# Shaping a minibinder against the nucleoside diphosphate kinase regulator

The surface covered by this binder is a group of beta strands and their adjoining loops on the nucleoside diphosphate kinase regulator from Pseudomonadota. It combines hydrophobic side chains on the strands with glycines and acidic residues in the loops. The binder, a helical protein of 72 residues, lays its second and third helices across it. All structures and effects on binding described here are model predictions, untested by experiment.

Target sequence, possibly a single domain: MKPSIVVSWLDLERLERILDRLPAAQANARDALLSELERAEMVEPWDMPPDVVTMNSRVRFRFAGSDEDVTMTLSYPKDMKDSGEQLSVLTPVGTALLGLRVGASITWQRPGGGTFEATVLDIDYQPERAGELHR

Starting binder: GSEDEAEIERLFREKRGGYVELARKGNVEEAFKLQFSVKNDLLRRFPKNAKFIKELFKRDLKELVNIIIRLQ

Folding the sequences together gives this model.
């Protein structure tokens, strides 16, 4: 059973613009993210709970099987710098984390095969909580 | 000594392919579990080199995570 997710109208608008322009080769990523967005509870940015993973949030999480935490910024593809500290929202892991609250776990079936489970442990920075929506 | 470290690196390179392949196929939990098993086998075989082995696998874990977060 998938946990519920919360997405802001602002993030939805920005994500839809990106998804409309994706090439056919990325149809699986587009469809996966659209499916998640269709089930999301939509809120205004100022109503976003501070413990929800949003676009540009810095998220600490852990994969099942690992005893080490991972901290990444959930990013739009165009903002990726290949630094090892950013996670694209168009990857299965990025799509799975969007909109989750701290403490939530999700099991995700990849379109390319295999599954993963991840648990959100903390959010070190959330644009909505910080009042920084211009990303 | 340095002969042990060279042998440890040789065995590490030989064995890491298995869990990297699991990770690339999306068998994420199994990849982490196998990596842990390989680490512990080397610690058991080379107890005097525990610090070297632990540092090697700390770096390798970061690389494994980077593979996983980039999966399509």
């Amino acid at each position: 059973m998938k946990p519920s997710i919360v997405v802001s109208w602002l993030d939805l608008e920005r994500l839809e613009r990106i998804l409309d322009r994706l090439p056919a080769a990325q149809a699986n990523a587009r469809d996966a993210l659209l499916s998640e967005l269709e089930r999301a509870e939509m809120v205004e940015p100022w109503d976003m709970p501070p413990d929800v993973v949003t676009m540009n949030s810095r998220v600490r999480f852990r994969f099942a099987g690992s005893d080490e935490d991972v901290t990444m910024t959930l990013s739009y593809p165009k903002d990726m710098k290949d630094s090892g500290e950013q996670l694209s929202v168009l990857t299965p892991v990025g799509t799975a984390l969007l909109g989750l609250r701290v403490g939530a776990s999700i099991t995700w079936q990849r379109p390319g095969g295999g599954t993963f489970e991840a648990t959100v442990l903390d959010i070190d920075y959330q644009p909505e909580r910080a009042g920084e929506l211009h990303r | 000594g340095s002969e042990d470290e060279a042998e440890i690196e040789r065995l590490f390179r030989e064995k890491r392919g298995g869990y990297v392949e699991l990770a690339r196929k999306g068998n994420v939990e199994e990849a982490f579990k196998l990596q842990f098993s390989v680490k512990n086998d080397l610690l058991r075989r080379f107890p005097k080199n525990a610090k070297f082995i632990k540092e090697l696998f700390k770096r390798d874990l970061k690389e494994l995570v980077n593979i996983i977060i980039r999966l399509q």

From binder helix 2, Val28, Glu29 and Phe32 cover target Phe63 through Ser66 and Phe116. From helix 3, Leu61, Val65, Ile68 and Ile69 cover target Phe63, Glu68, Val70, Met72 and Leu87. Every edit is made in the binder, and each step is compared with the reference, the best design so far.

## The helices over the target's strands

Glu29Asp/Leu61Ala is predicted to weaken binding. The shorter acid leaves target Ala64 for a salt bridge with target Arg110, while Ala61 still lies against target Glu68. The pose shifts, bringing binder Lys39 and Lys62 into contact but separating Val28 from target Phe63 and Leu71 from target Arg110. The new contacts apparently do not repay the lost packing.

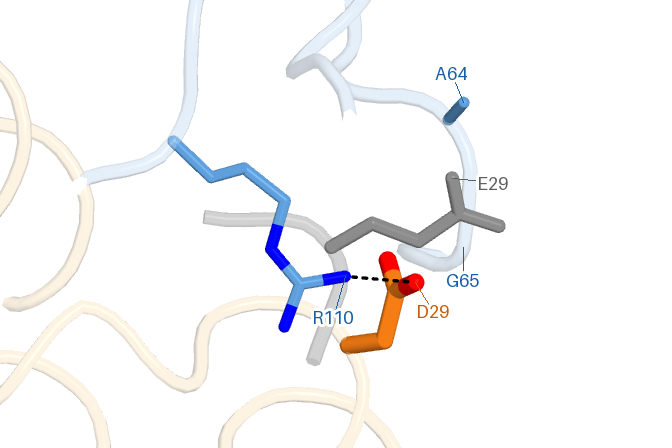
Glu29Asp near target Ala64, Gly65 and Arg110, with the old side chain gray, the new one orange and target residues blue. These views use one predicted model apiece and draw its polar contacts as dashes; the discussion ignores those that don't recur across predictions.

With Phe32Arg/Leu71Met, the design is far less likely to bind, by the model, and no reliable pose emerges. Phe32 had covered target Phe63, Gly65 and Ser66, and Leu71 had rested on target Arg110. Replacing an aromatic ring with a charge beside the target's phenylalanine is a plausible cause.

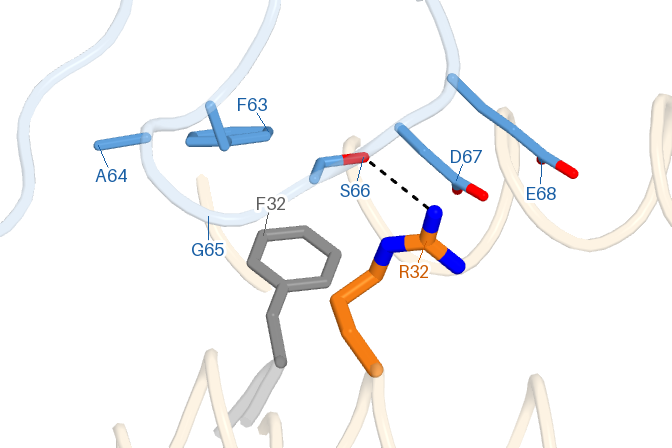
Phe32Arg beside target Phe63 and the loop from Ala64 to Glu68.

Lys25Leu/Ile68Pro is expected to reduce affinity. Lys25 only grazed the target around Arg110, but Ile68 sat against target Phe63. The binder adopts another pose, in which neither new residue holds a contact. Proline lacks the amide hydrogen that a helix needs and may distort helix 3.

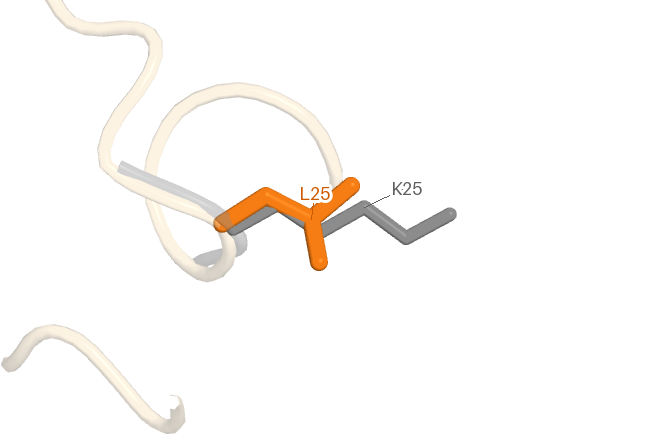
Lys25Leu, with the old binder overlaid on the new pose and no target residue near enough to draw.

Val28Lys/Gln72Ile is far inferior by the score, and the model cannot place the binder with confidence. Gln72 had only brushed the target near Pro92 and Arg110, whereas Val28 nestled against target Phe63 and Phe116. Burying a charge there is probably costly.

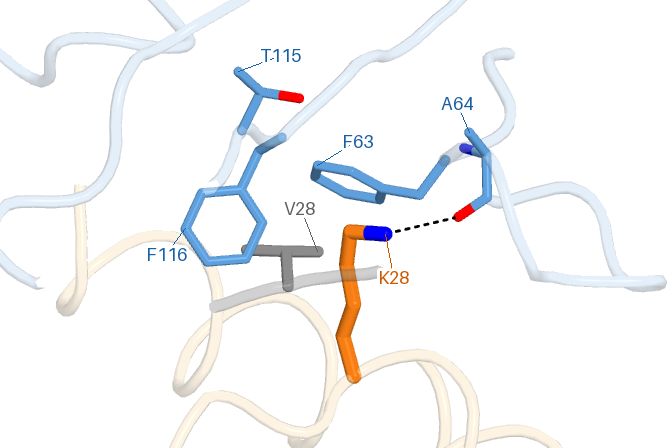
Val28Lys near target Phe63, Ala64, Thr115 and Phe116.

Lys25Ile/Val28Leu is predicted to bind much worse, again without a dependable pose. Leucine keeps position 28 hydrophobic, so the target's phenylalanines may be sensitive to side-chain shape. The loss of Lys25, light as its contacts are, could also contribute.

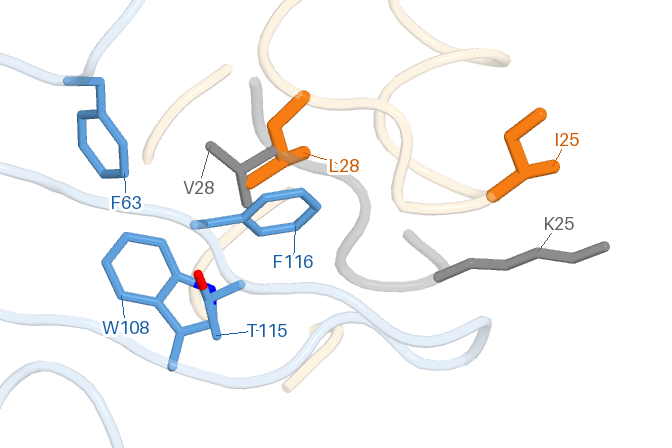
Val28Leu and Lys25Ile, with target Phe63, Trp108, Thr115 and Phe116.

## The C-terminal tail and the helical faces

Leu61Ala/Gln72Pro is predicted to strengthen binding and becomes the reference. Ala61 retains just a light touch on target Glu68, while the backbone of Pro72 forms a hydrogen bond to target Arg110, which Gln72 merely skimmed. Proline may hold the tail in a suitable conformation, though neither edit is tested alone.

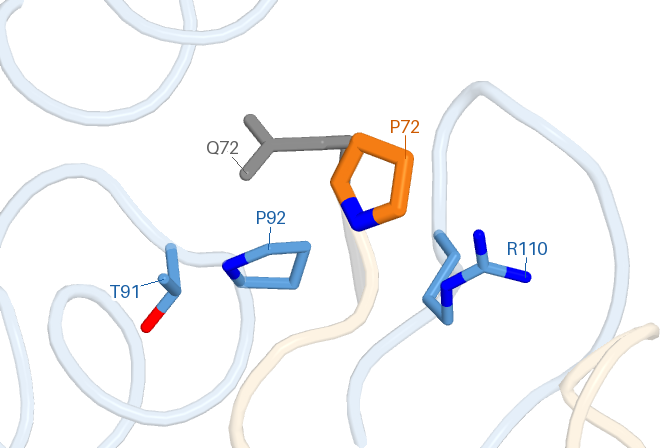
Gln72Pro beside target Thr91, Pro92 and Arg110.

Glu29Met/Leu71Met is inferior by the score. The methionines keep their predecessors' partners, target Ala64 and Arg110 respectively. Binder Ile69 gains contact with target Val93, but the backbone hydrogen bond between binder Gly26 and target Thr115 disappears. Flexible methionines may pay more to become ordered without covering anything new.

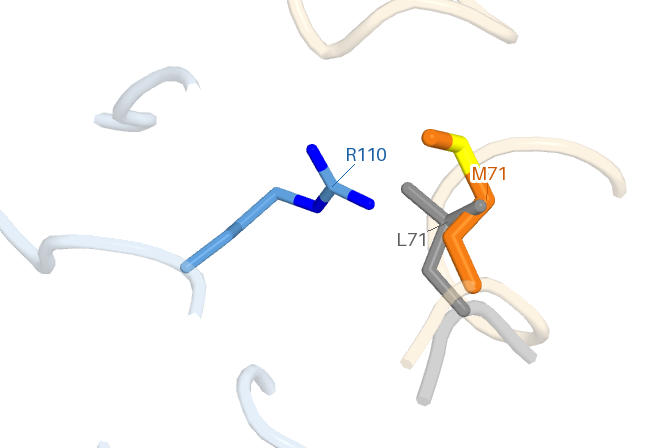
Leu71Met against target Arg110.

Phe36Ala/Val65Ala is expected to enhance affinity and is carried forward as the reference. Phe36 had no stable contact, and Ala36 just reaches target Asp67. Position 65 gives up target Phe63 but keeps target Val70. Although the Gly26 hydrogen bond is lost here too, binder Lys33 now meets target Gly65, and binder Lys39 and Lys62 form salt bridges with target Glu68 and Glu85, respectively. Removing bulk may let the helices settle where their lysines can reach these acids.

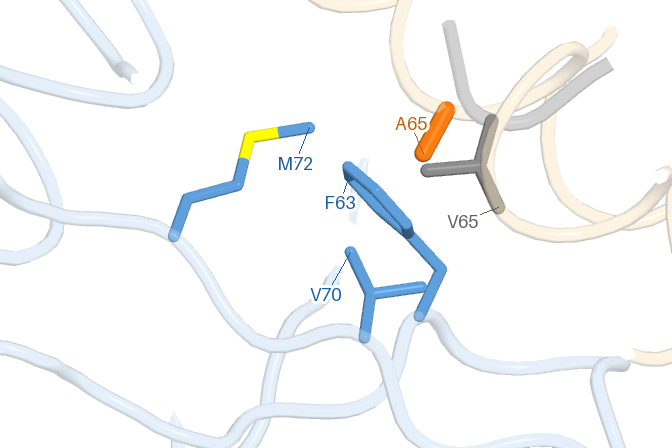
Val65Ala with target Phe63, Val70 and Met72.

## Helix 3 and the target's glycine loop

Asn49Asp/Asn66His is predicted to bind worse. Position 49 makes no lasting contact before or after. His66 preserves the asparagine's hydrogen bond to the backbone of target Gly84 and adds packing on target Met72, so the contacts do not explain the decline.

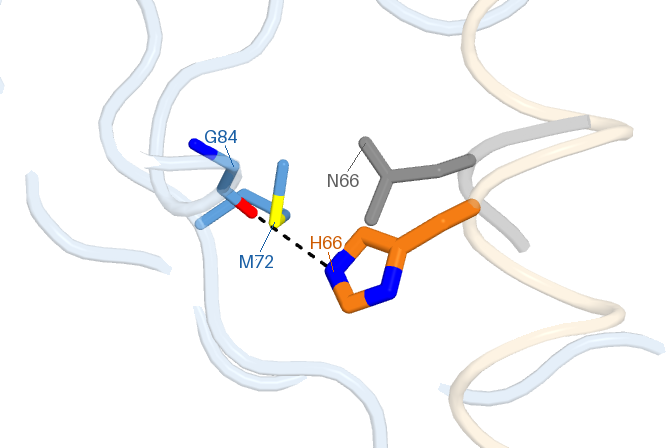
Asn66His beside target Met72 and Gly84.

Glu29Asp/Ile69Met is expected to reduce affinity sharply. Met69 occupies the same hydrophobic patch as isoleucine, target Met72, Leu87 and Val93, but Asp29 nearly loses hold of target Ala64. Binder Lys33 leaves target Gly65, and new packing of binder Lys62 on target Glu85 and binder Ile68 on target Phe116 does not rescue the design.

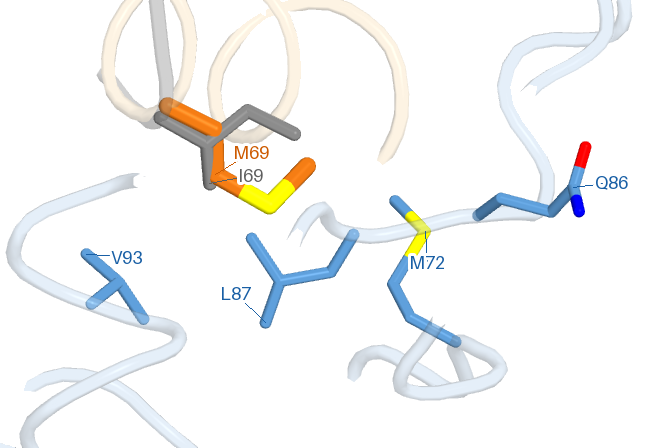
Ile69Met among target Met72, Gln86, Leu87 and Val93.

The model finds Glu29Asp/Asn66Gln far less likely to bind. Gln66 keeps the packing and hydrogen bond at target Gly84, while Asp29 only grazes target Ala64, Thr115 and Glu117. The Lys33 contact and the Lys62 salt bridge both go. Every step containing Glu29Asp has fared badly, suggesting that aspartate, shorter and less favorable in a helix, suits this position poorly.

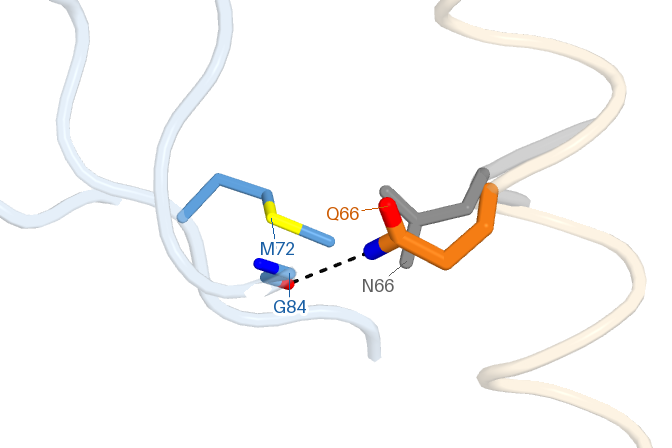
Asn66Gln beside target Met72 and Gly84.

Lys62Val/Ile68Val leaves predicted binding about unchanged, so the reference stays. Val68 still lies against target Phe63. Val62, however, gives up the lysine's salt bridge to target Glu85, its hydrogen bond to the backbone of target Thr71 and most of its packing on target Val70. These interactions seem dispensable, perhaps because water competes for the polar ones.

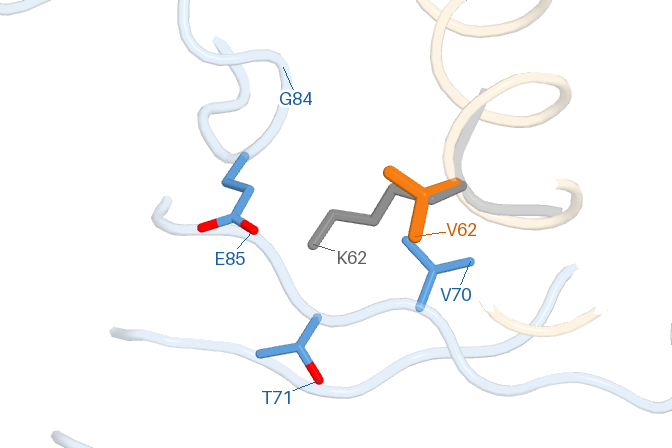
Lys62Val near target Val70, Thr71, Gly84 and Glu85.

Gly26Gln/Lys62Tyr is roughly equal by the score and is not retained. Gln26 rests on target Arg110, which glycine scarcely reached. Tyr62 keeps the contacts with target Val70 and Thr71 and packs against target Glu85 in place of the salt bridge. A positive charge again appears optional at position 62.

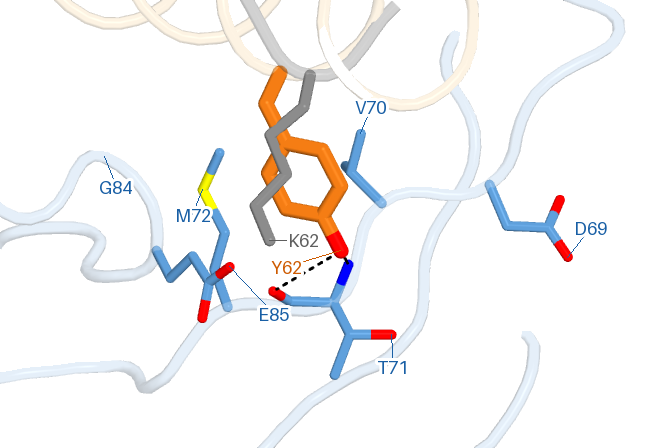
Gly26Gln/Lys62Tyr, shown at Tyr62 with target Val70, Thr71, Met72 and Glu85.

## The acidic rim and the hydrophobic center

Lys54His/Phe57Leu is predicted to weaken binding. His54 comes within faint reach of target Glu68, Leu57 brushes it as phenylalanine did, and binder Lys62 adds packing on target Glu85. The contacts offer no clear cause, though less positive charge near an acidic loop could matter.

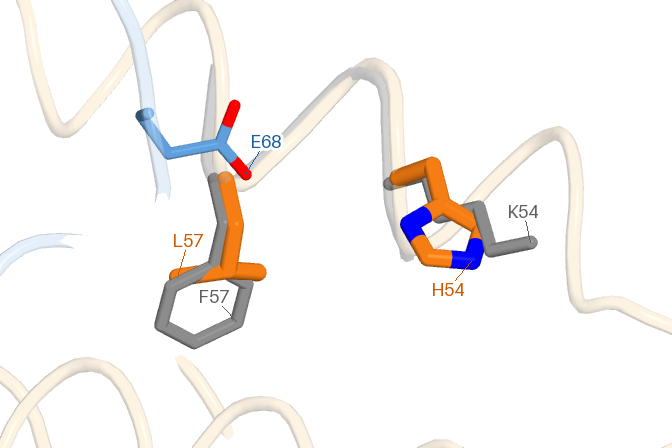
Phe57Leu and Lys54His near target Glu68.

Gly26Ser/Val28Ser makes binding less likely, by the model. Ser26, like glycine, only skims the target around Arg110 and Thr115. Ser28 keeps target Phe116 but loses target Phe63, and a small hydroxyl side chain is probably a poor cover for these aromatic rings.

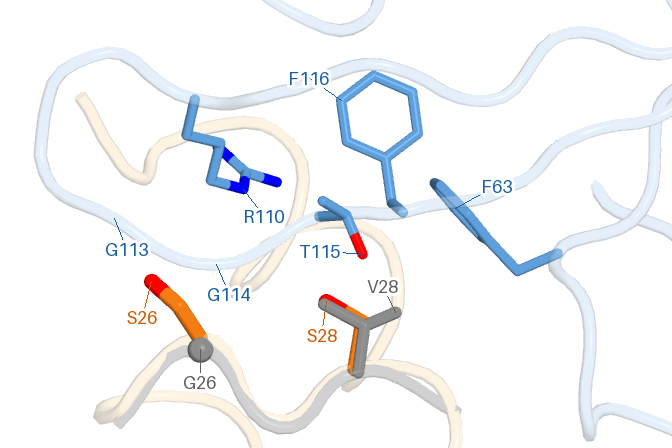
Val28Ser and Gly26Ser, with target Phe63, Arg110, Thr115 and Phe116.

Phe57Gln/Lys58Ala is expected to reduce affinity. Both positions merely brush target Glu68, before and after. The changes lie elsewhere: binder Ile69 gains target Phe63, but Lys33 leaves target Gly65 and the salt bridges of Lys39 and Lys62 break. These peripheral residues may help to seat the helices.

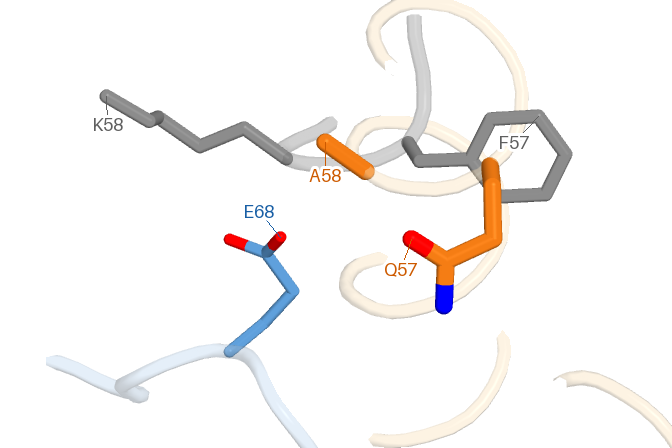
Phe57Gln and Lys58Ala near target Glu68.

Val28Ile/Ile69Lys is predicted to bind about equally well and does not replace the reference. Ile28 holds target Phe116 but not Phe63. Lys69 lets go of target Val93, yet still lies along target Met72 and Leu87 and adds a hydrogen bond to the backbone of target Gln86. Its hydrocarbon stem can evidently stand in for much of the isoleucine.

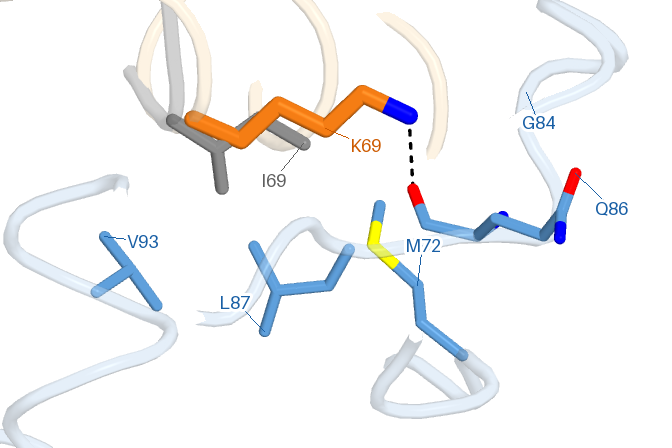
Ile69Lys near target Met72, Gln86, Leu87 and Val93.

Glu29Leu/Leu71Ile is inferior by the score. The new residues keep target Ala64 and Arg110 as their respective partners, but binder Lys33 again parts from target Gly65. Extra hydrophobicity at position 29 seems to offer little beside this loop.

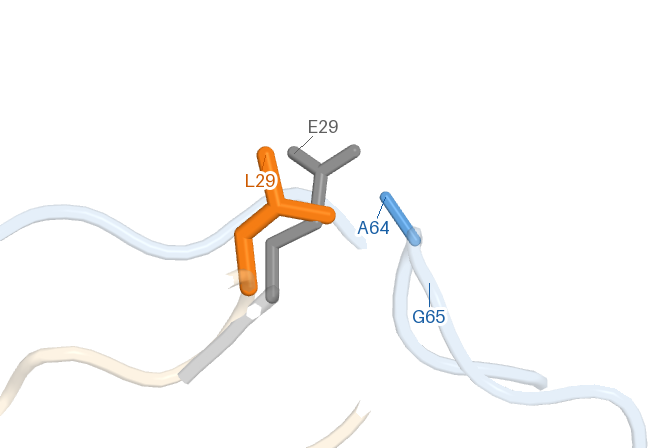
Glu29Leu beside target Ala64 and Gly65.

## What this surface asks of a binder

The best design carries Phe36Ala/Leu61Ala/Val65Ala/Gln72Pro. It is predicted to bind far better than the starting binder, and its interface is modelled with confidence.

Final binder: GSEDEAEIERLFREKRGGYVELARKGNVEEAFKLQASVKNDLLRRFPKNAKFIKELFKRDAKELANIIIRLP

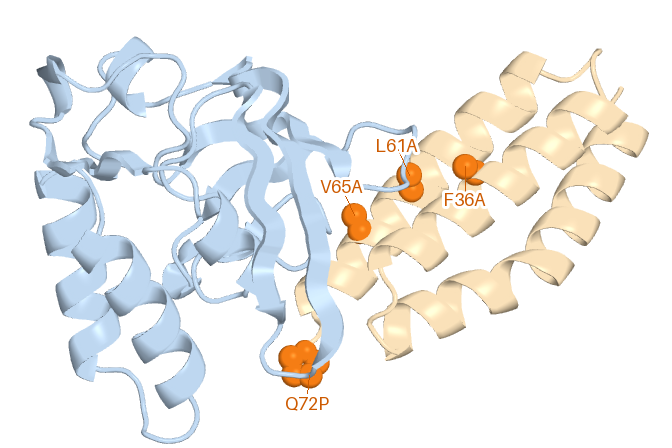
The final complex, with the target pale blue, the binder pale orange and side chains that differ from the start as orange spheres.

Because the edits came in pairs, preferences at single positions remain inferences. The predictions favor a hydrophobic center around target Phe63: valine or the similarly branched isoleucine at binder position 28, phenylalanine at 32, and isoleucine or valine at 68. Position 69 needs a nonpolar stretch against target Met72 and Leu87, which isoleucine or the stem of lysine can supply.

Around this center, the predictions favor alanines at binder positions 36, 61 and 65, with Lys33 against target Gly65 and Lys39 bridging to target Asp67 and Glu68. They also support keeping Glu29 on target Ala64, Asn66 on target Gly84, and Leu71 and Pro72 at target Arg110. Binder position 62 is comparatively tolerant.

The changes to avoid, by these predictions, are a charge at binder position 28 or 32, leucine or serine at 28, aspartate at 29, proline at 68, and the loss of Phe57 and its neighboring lysines near the target's acidic loop.